Engineer: The target is the TfoX N-terminal domain-containing protein from Gammaproteobacteria.

Target sequence: MTAYSEFTAFILDQLTPLAPITVKRMFRAECLFKHGKMFGIISDDTLYLKADDNNRQAFIDENCEKFTYWTSRAGVKKQVALGYYQLPEFALDDADELCCWVKLGIGASQKNQMLRPNHQK

Starting binder: ESAVEEMERIIEKMYERYGVDVELTEEEKEKIRQKGKKGMEAIMKDAFIMFDMPVPENPFELFN

Backbone model:
């Protein structure tokens, strides 16, 4: 755990009611998993949560920014938006609020994403 | 380094075919150096997970 940021440790402490949550360092970020599904990204002391069609409007209503991933390849800098939105700032100060928002991300991670037209599962 | 260079070429194909683009950290490069093909497989799966893509059981089959 000492390999993860203090911010990540703070978030995990606040999310005790939702334990267990695992963290994995991936491509310059610390990524949060529940039930083997990635639901959150921590980068630059900022938590981003997975969005889907059900929860996206809540993030938009709070003017949350999207997480973007930067790469530099052959001298060309590129930016890709990954379907994750920043946690509203006010939620960092209230563990109950934080857990509510995190549950939205966890819910998005447990769904069949891009294959929804064949919804038999 | 040769395994790392191979992984960089695989990432280029992942970007071309699936829009999945990641940069390897030194930690990931070391995993590739230590574990070879198994390290590359794990990192390919992580990239698909991060980009919310279905994770293939054998990701090398997508590119070989």

Analyst: Every structure and outcome here is a computed prediction rather than a measurement.

Engineer: Is the starting binder improved by Ile11Pro?

Analyst: It appears not; predicted binding worsens sharply. Ile11, in the binder's first helix, only grazes target Arg73, and proline makes no steady contact. Binder Tyr15 shifts from target Lys78 to Arg73, while the following loop loses a hydrogen bond to target Thr71 and packing against Tyr69. Proline probably distorts the helix and displaces that loop.

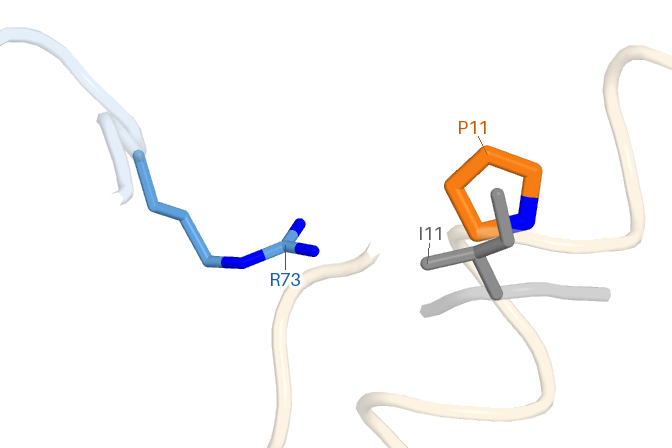
Ile11Pro beside target Arg73, with the old side chain gray, the new one orange and the target blue. Only one of the repeated predictions is pictured each time, with dashes for its possible hydrogen bonds; the text goes by what most predictions agree on, which may be fewer bonds.

Engineer: Is binding preserved in the Asp46Asn design?

Analyst: No, it's predicted to fall. Asp46, in the binder's third helix, forms a salt bridge with target Lys24 and rests against Met26 and Phe27. Asparagine keeps the packing but offers the lysine only a hydrogen bond, suggesting that the negative charge matters.

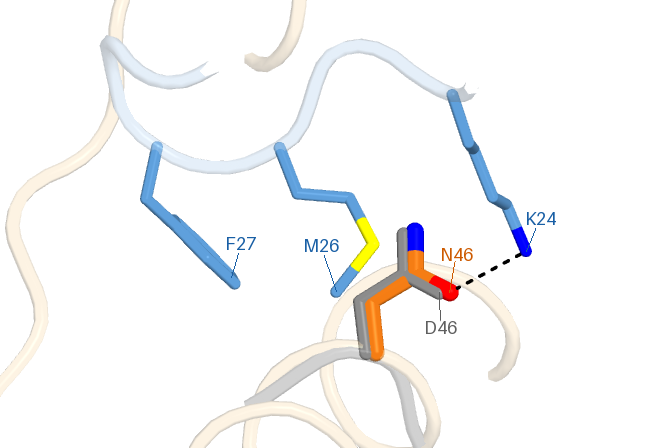
Asp46Asn with target Lys24, Met26 and Phe27.

Engineer: Does Asp46Glu make the association less stable?

Analyst: No, the modelled association becomes more stable, and this design is now the incumbent. Glutamate retains the salt bridge to target Lys24 and the contact with Met26, and lies against Lys24 instead of Phe27. Its extra reach may make the charge pairing easier.

Contacts shift elsewhere too. Binder Glu12 and Tyr15 engage target Arg73, binder Asp21 takes over from Val22 and Glu23 in contacting target Tyr69, and Glu23 loses its salt bridge to target Arg28.

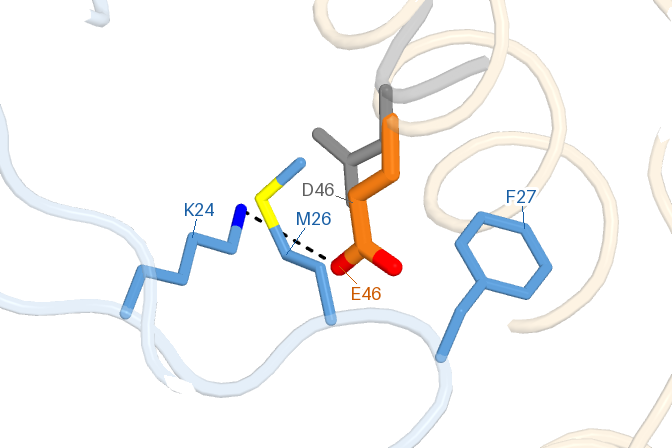
Asp46Glu with target Lys24, Met26 and Phe27.

Engineer: With Glu46 carried forward, is the Phe51Val design a weaker or stronger partner?

Analyst: Much weaker, the prediction says. Phe51, in the binder's third helix, lies against a hydrophobic patch formed by target Val80 and Leu82. The new design cannot be placed reliably on the target, but valine is plausibly too short to cover that patch.

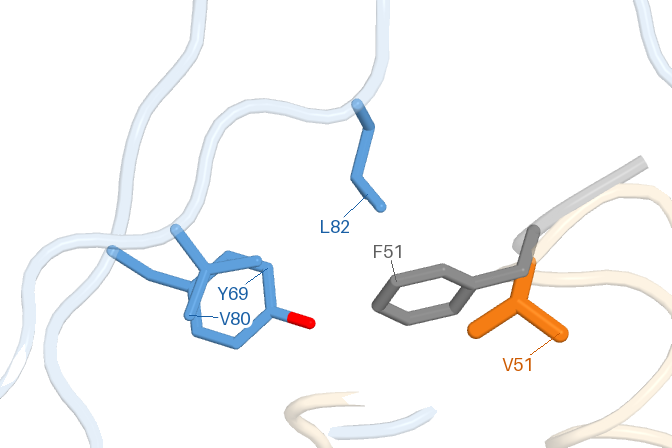
Phe51Val overlaid on the incumbent's pose, with target Tyr69, Val80 and Leu82.

Engineer: What happens to binding with Glu23Tyr?

Analyst: Predicted binding decreases greatly. Binder Glu23, in the loop after the first helix, touches target Thr71 and hydrogen-bonds to the backbone of Ser72. Tyrosine exchanges that bond for packing along target Tyr69, Trp70 and Thr71. The contacts don't readily explain so large a loss, though the bulky ring may sit awkwardly there.

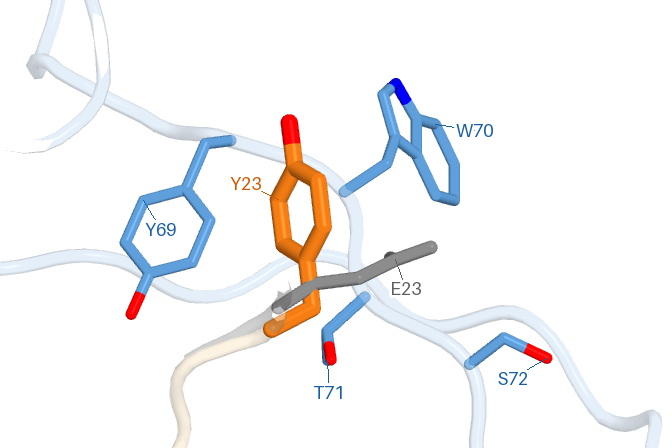
Glu23Tyr with target Tyr69, Trp70, Thr71 and Ser72.

Engineer: How does Asp21Glu/Val22Ile/Glu28Tyr/Glu46Arg affect recognition of the target?

Analyst: Predicted recognition suffers badly, leaving no dependable bound arrangement. In the incumbent's loop, Asp21 pairs with target Arg73 and Lys78, while Val22 joins second-helix Glu28 against target Phe27. Arginine at binder position 46 would face target Lys24 with a like charge. That repulsion is a reasonable suspect, but the four substitutions can't be separated.

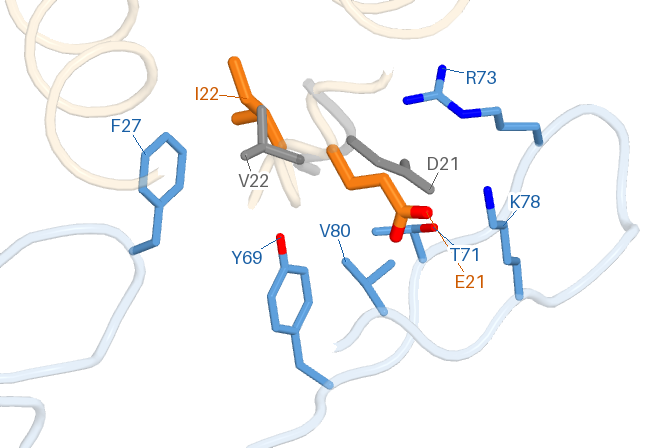
Asp21Glu/Val22Ile overlaid on the incumbent's pose, with target Phe27, Thr71, Arg73 and Lys78.

Engineer: Is the binder improved by Asp21Gln/Thr25Ala/Met50Val/Asp52Trp?

Analyst: It appears not; computed binding is far worse, and the new contacts are uncertain. The binder gives up the charges that Asp21 presents to target Arg73 and Lys78, and Asp52 to target Lys50. It also shortens Thr25, which meets target Arg28, and third-helix Met50, which reaches target Met26, Phe27 and Met38. Lost charge or lost packing could each contribute.

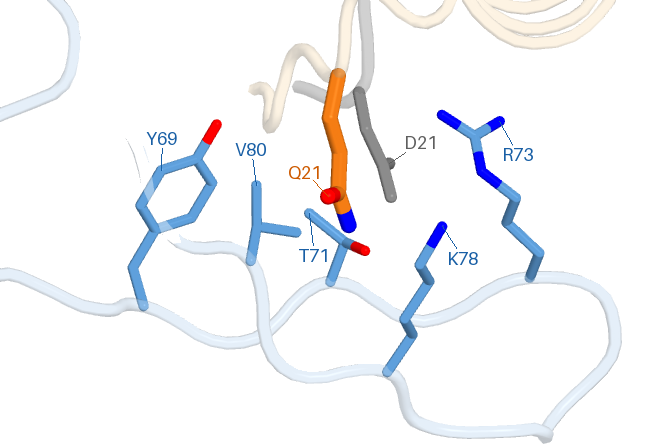
Asp21Gln overlaid on the incumbent's pose, with target Tyr69, Thr71, Arg73, Lys78 and Val80.

Engineer: Is binding preserved with Ala47Gln?

Analyst: No, it's expected to drop steeply. Ala47, in the binder's third helix, sits directly against target Phe27. The prediction doesn't settle on a complex, but the likely problem is crowding: alanine's methyl group leaves room for the ring, and glutamine would compete for that space.

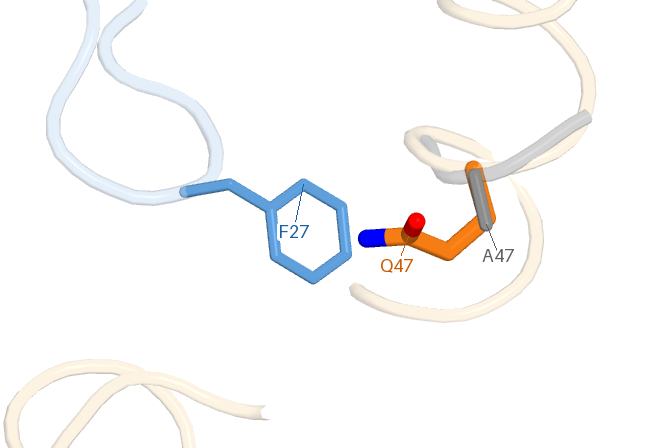
Ala47Gln overlaid on the incumbent's pose, with target Phe27.

Engineer: Does Asp21Gln alone make the association less stable?

Analyst: Yes, far less stable in the prediction, with no trustworthy placement. Besides its salt bridges to target Arg73 and Lys78, binder Asp21 hydrogen-bonds to target Thr71, makes a backbone hydrogen bond with Tyr69 and touches Val80. Longer, neutral glutamine probably can't sustain that network. This substitution is enough for a large loss, though that doesn't clear its earlier companions.

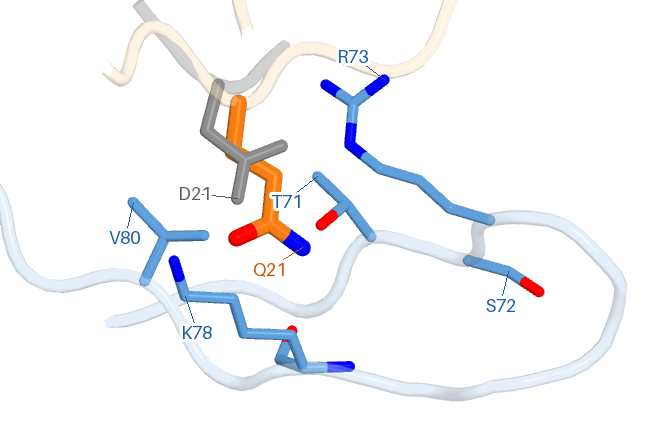
Asp21Gln overlaid on the incumbent's pose, with target Thr71, Ser72, Arg73, Lys78 and Val80.

Engineer: Is the Phe51Arg design a weaker or stronger partner?

Analyst: Far weaker, as modelled. Arginine still touches target Leu82 and adds a hydrogen bond to Tyr69, but leaves Val80. Binder Tyr15 also loses its hydrogen bond to target Lys78. Taken with the valine result, this suggests position 51 needs both size and hydrophobic character.

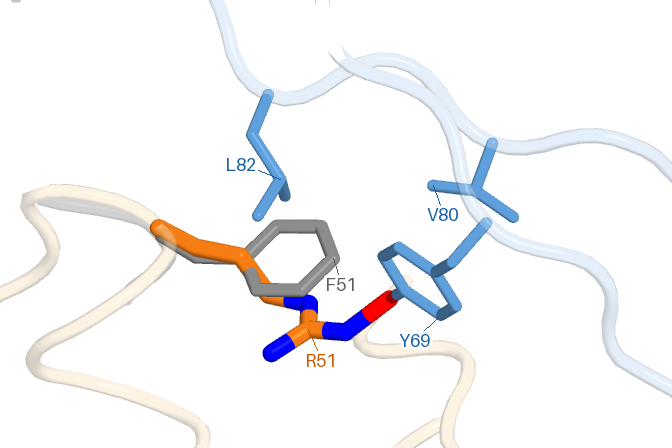
Phe51Arg with target Tyr69, Val80 and Leu82.

Engineer: Suppose Asp52Val goes in. What happens to binding?

Analyst: Predicted binding falls a long way. Binder Asp52, just past the third helix, forms a salt bridge with target Lys50. Valine cannot supply that pairing, which may explain the loss, although this design's bound geometry is unresolved.

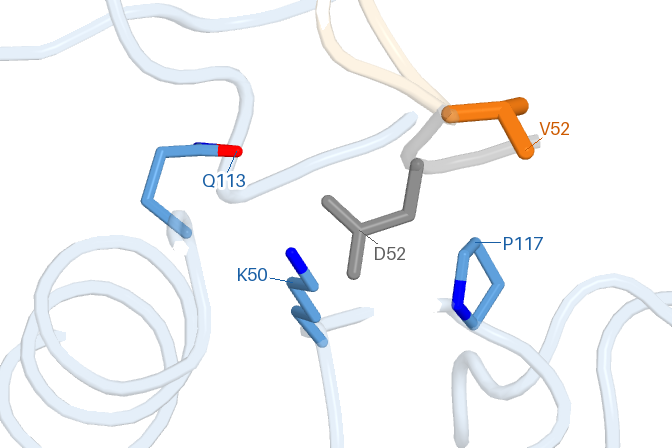
Asp52Val overlaid on the incumbent's pose, with target Lys50, Gln113 and Pro117.

Engineer: What does Tyr15Leu/Asp21Ser/Glu23Leu/Glu27Gln do to recognition?

Analyst: Recognition is predicted to suffer severely, and no convincing complex emerges. The binder loses the groups through which Tyr15 and Glu23 hydrogen-bond to target Lys78 and Ser72. It also neutralises Asp21 and second-helix Glu27, the salt-bridge partner of target Arg25. Position 21 is suspect given the glutamine result, but serine's own effect isn't isolated.

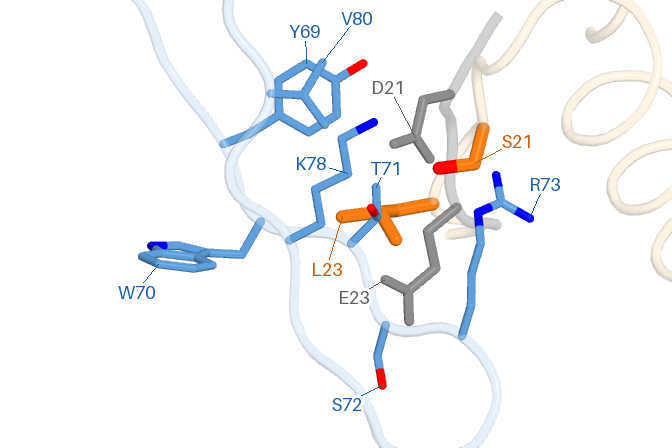
Asp21Ser/Glu23Leu overlaid on the incumbent's pose, with target Tyr69 through Arg73, Lys78 and Val80.

Engineer: Is the binder improved by Tyr15Phe/Val20Gln/Glu46Asp/Ile49Leu?

Analyst: It appears not; modelled binding worsens greatly, with no reliable contacts to inspect. Phenylalanine lacks the hydroxyl that binder Tyr15 can offer target Lys78. The binder's loop residue Val20 only brushes target Arg73, whereas third-helix Ile49 fits against target Met26, Phe33 and Met38, where different branching could matter. Restoring Asp46 reverses an earlier gain, but its share of this loss is unknown.

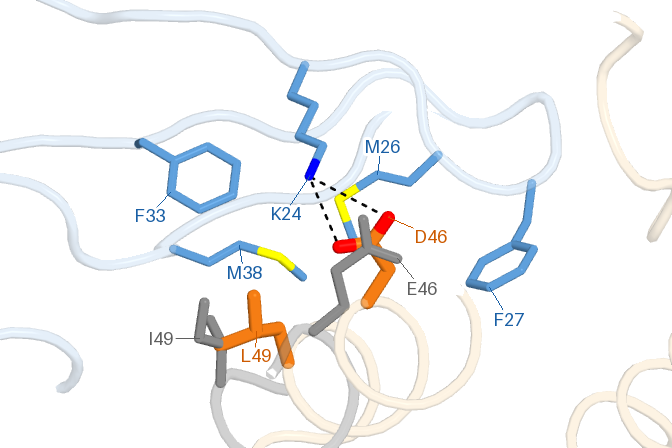
Glu46Asp/Ile49Leu with target Lys24, Met26, Phe27, Phe33 and Met38.

Engineer: Is binding preserved in the Glu28Arg design?

Analyst: No, the prediction has it heavily reduced, with the binder's position uncertain. Binder Glu28 leans on target Phe27 and hydrogen-bonds to its backbone. Arginine's side chain cannot replace glutamate as a hydrogen-bond acceptor, and its charge may be unwelcome near target Arg25 and Arg28.

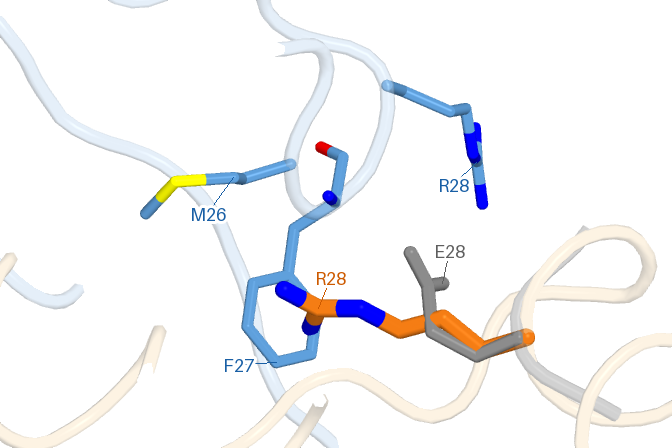
Glu28Arg overlaid on the incumbent's pose, with target Met26, Phe27 and Arg28.

Engineer: Does Tyr15Gly make the association less stable?

Analyst: Yes, computed stability drops sharply, and the complex is poorly defined. Tyr15, in the binder's first helix, lies against target Arg73 and hydrogen-bonds to Lys78. Glycine removes the side chain and also tends to loosen helices, so the loss needn't mean that tyrosine's contacts are essential.

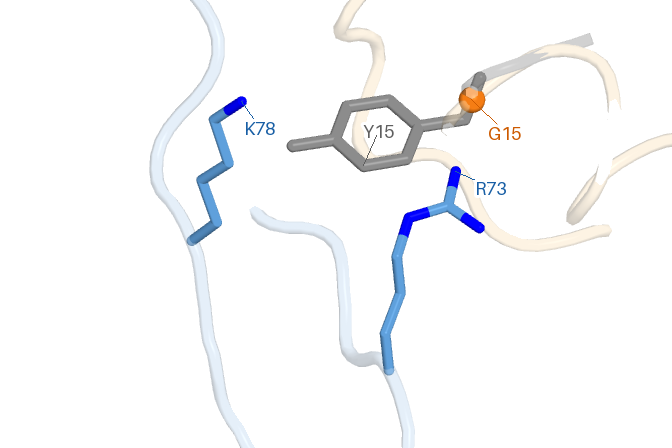
Tyr15Gly overlaid on the incumbent's pose, with target Arg73 and Lys78.

Engineer: How does recognition respond to Glu12Asp/Tyr15Val/Glu23Val/Thr25Ser?

Analyst: Predicted recognition improves, making this design the incumbent. In the binder's first helix, Asp12 keeps the salt bridge to target Arg73 without glutamate's packing, and Val15 hardly reaches that arginine. Meanwhile binder Glu8 gains a salt bridge to it, and Ile11 settles against it.

In the binder's loop, Val23 gives up the hydrogen bond to target Ser72 but contacts Tyr69 as well as Thr71, and Ser25 stays against target Arg28. Binder Glu46 also picks up target Phe27. No single substitution can take the credit. Still, Tyr15 is replaceable in this setting, and compact valine may suit position 23 better than tyrosine.

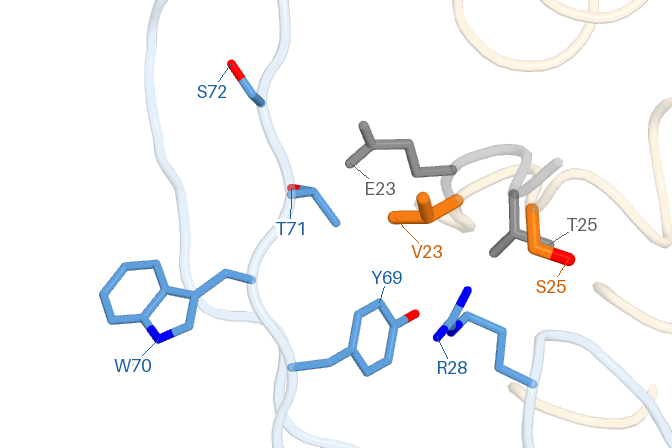
Glu23Val/Thr25Ser with target Arg28, Tyr69, Trp70, Thr71 and Ser72.

Engineer: Which design is best overall?

Analyst: This incumbent, carrying Glu12Asp/Tyr15Val/Glu23Val/Thr25Ser/Asp46Glu. It is predicted to bind better than the starting binder, and its interface is modelled with confidence.

Final binder: ESAVEEMERIIDKMVERYGVDVVLSEEEKEKIRQKGKKGMEAIMKEAFIMFDMPVPENPFELFN

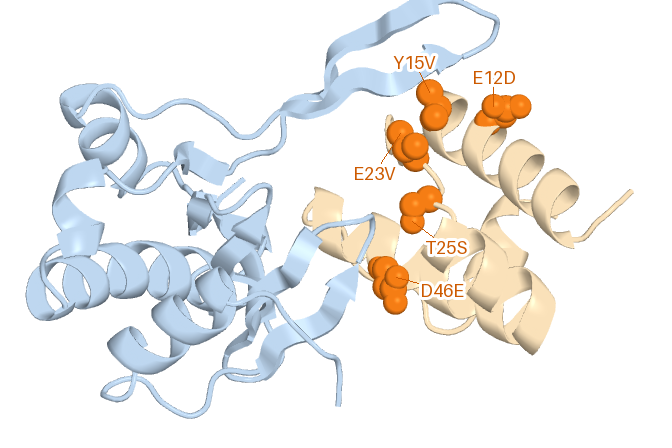
The whole final complex, with the target pale blue, the binder pale orange and side chains that differ from the start as orange spheres.

Engineer: What does this target want from a binder?

Analyst: The predictions favor acidic side chains around a closely fitted hydrophobic centre. Single substitutions give the clearest support to binder Asp21 at target Thr71 and Arg73, Glu28 at the backbone of target Phe27, and Asp52 at target Lys50. Opposite target Lys24, position 46 does best with glutamate, then aspartate, then asparagine. Binder Glu8, Asp12 and Glu27 add salt bridges whose individual worth is untested.

In the centre, they favor a small Ala47 against target Phe27, and a large hydrophobic Phe51 over target Val80 and Leu82. Binder Val22, Ile43, Ile49 and Met50 complete the modelled packing around target Met26, Phe27, Phe33 and Met38. Binder positions 12, 15, 23 and 25 accept smaller side chains, at least together.

They disfavor neutralising or reversing the key acids, crowding position 47, putting tyrosine at 23, and making 51 small or charged. In the first helix, they also argue against proline at 11 and glycine at 15.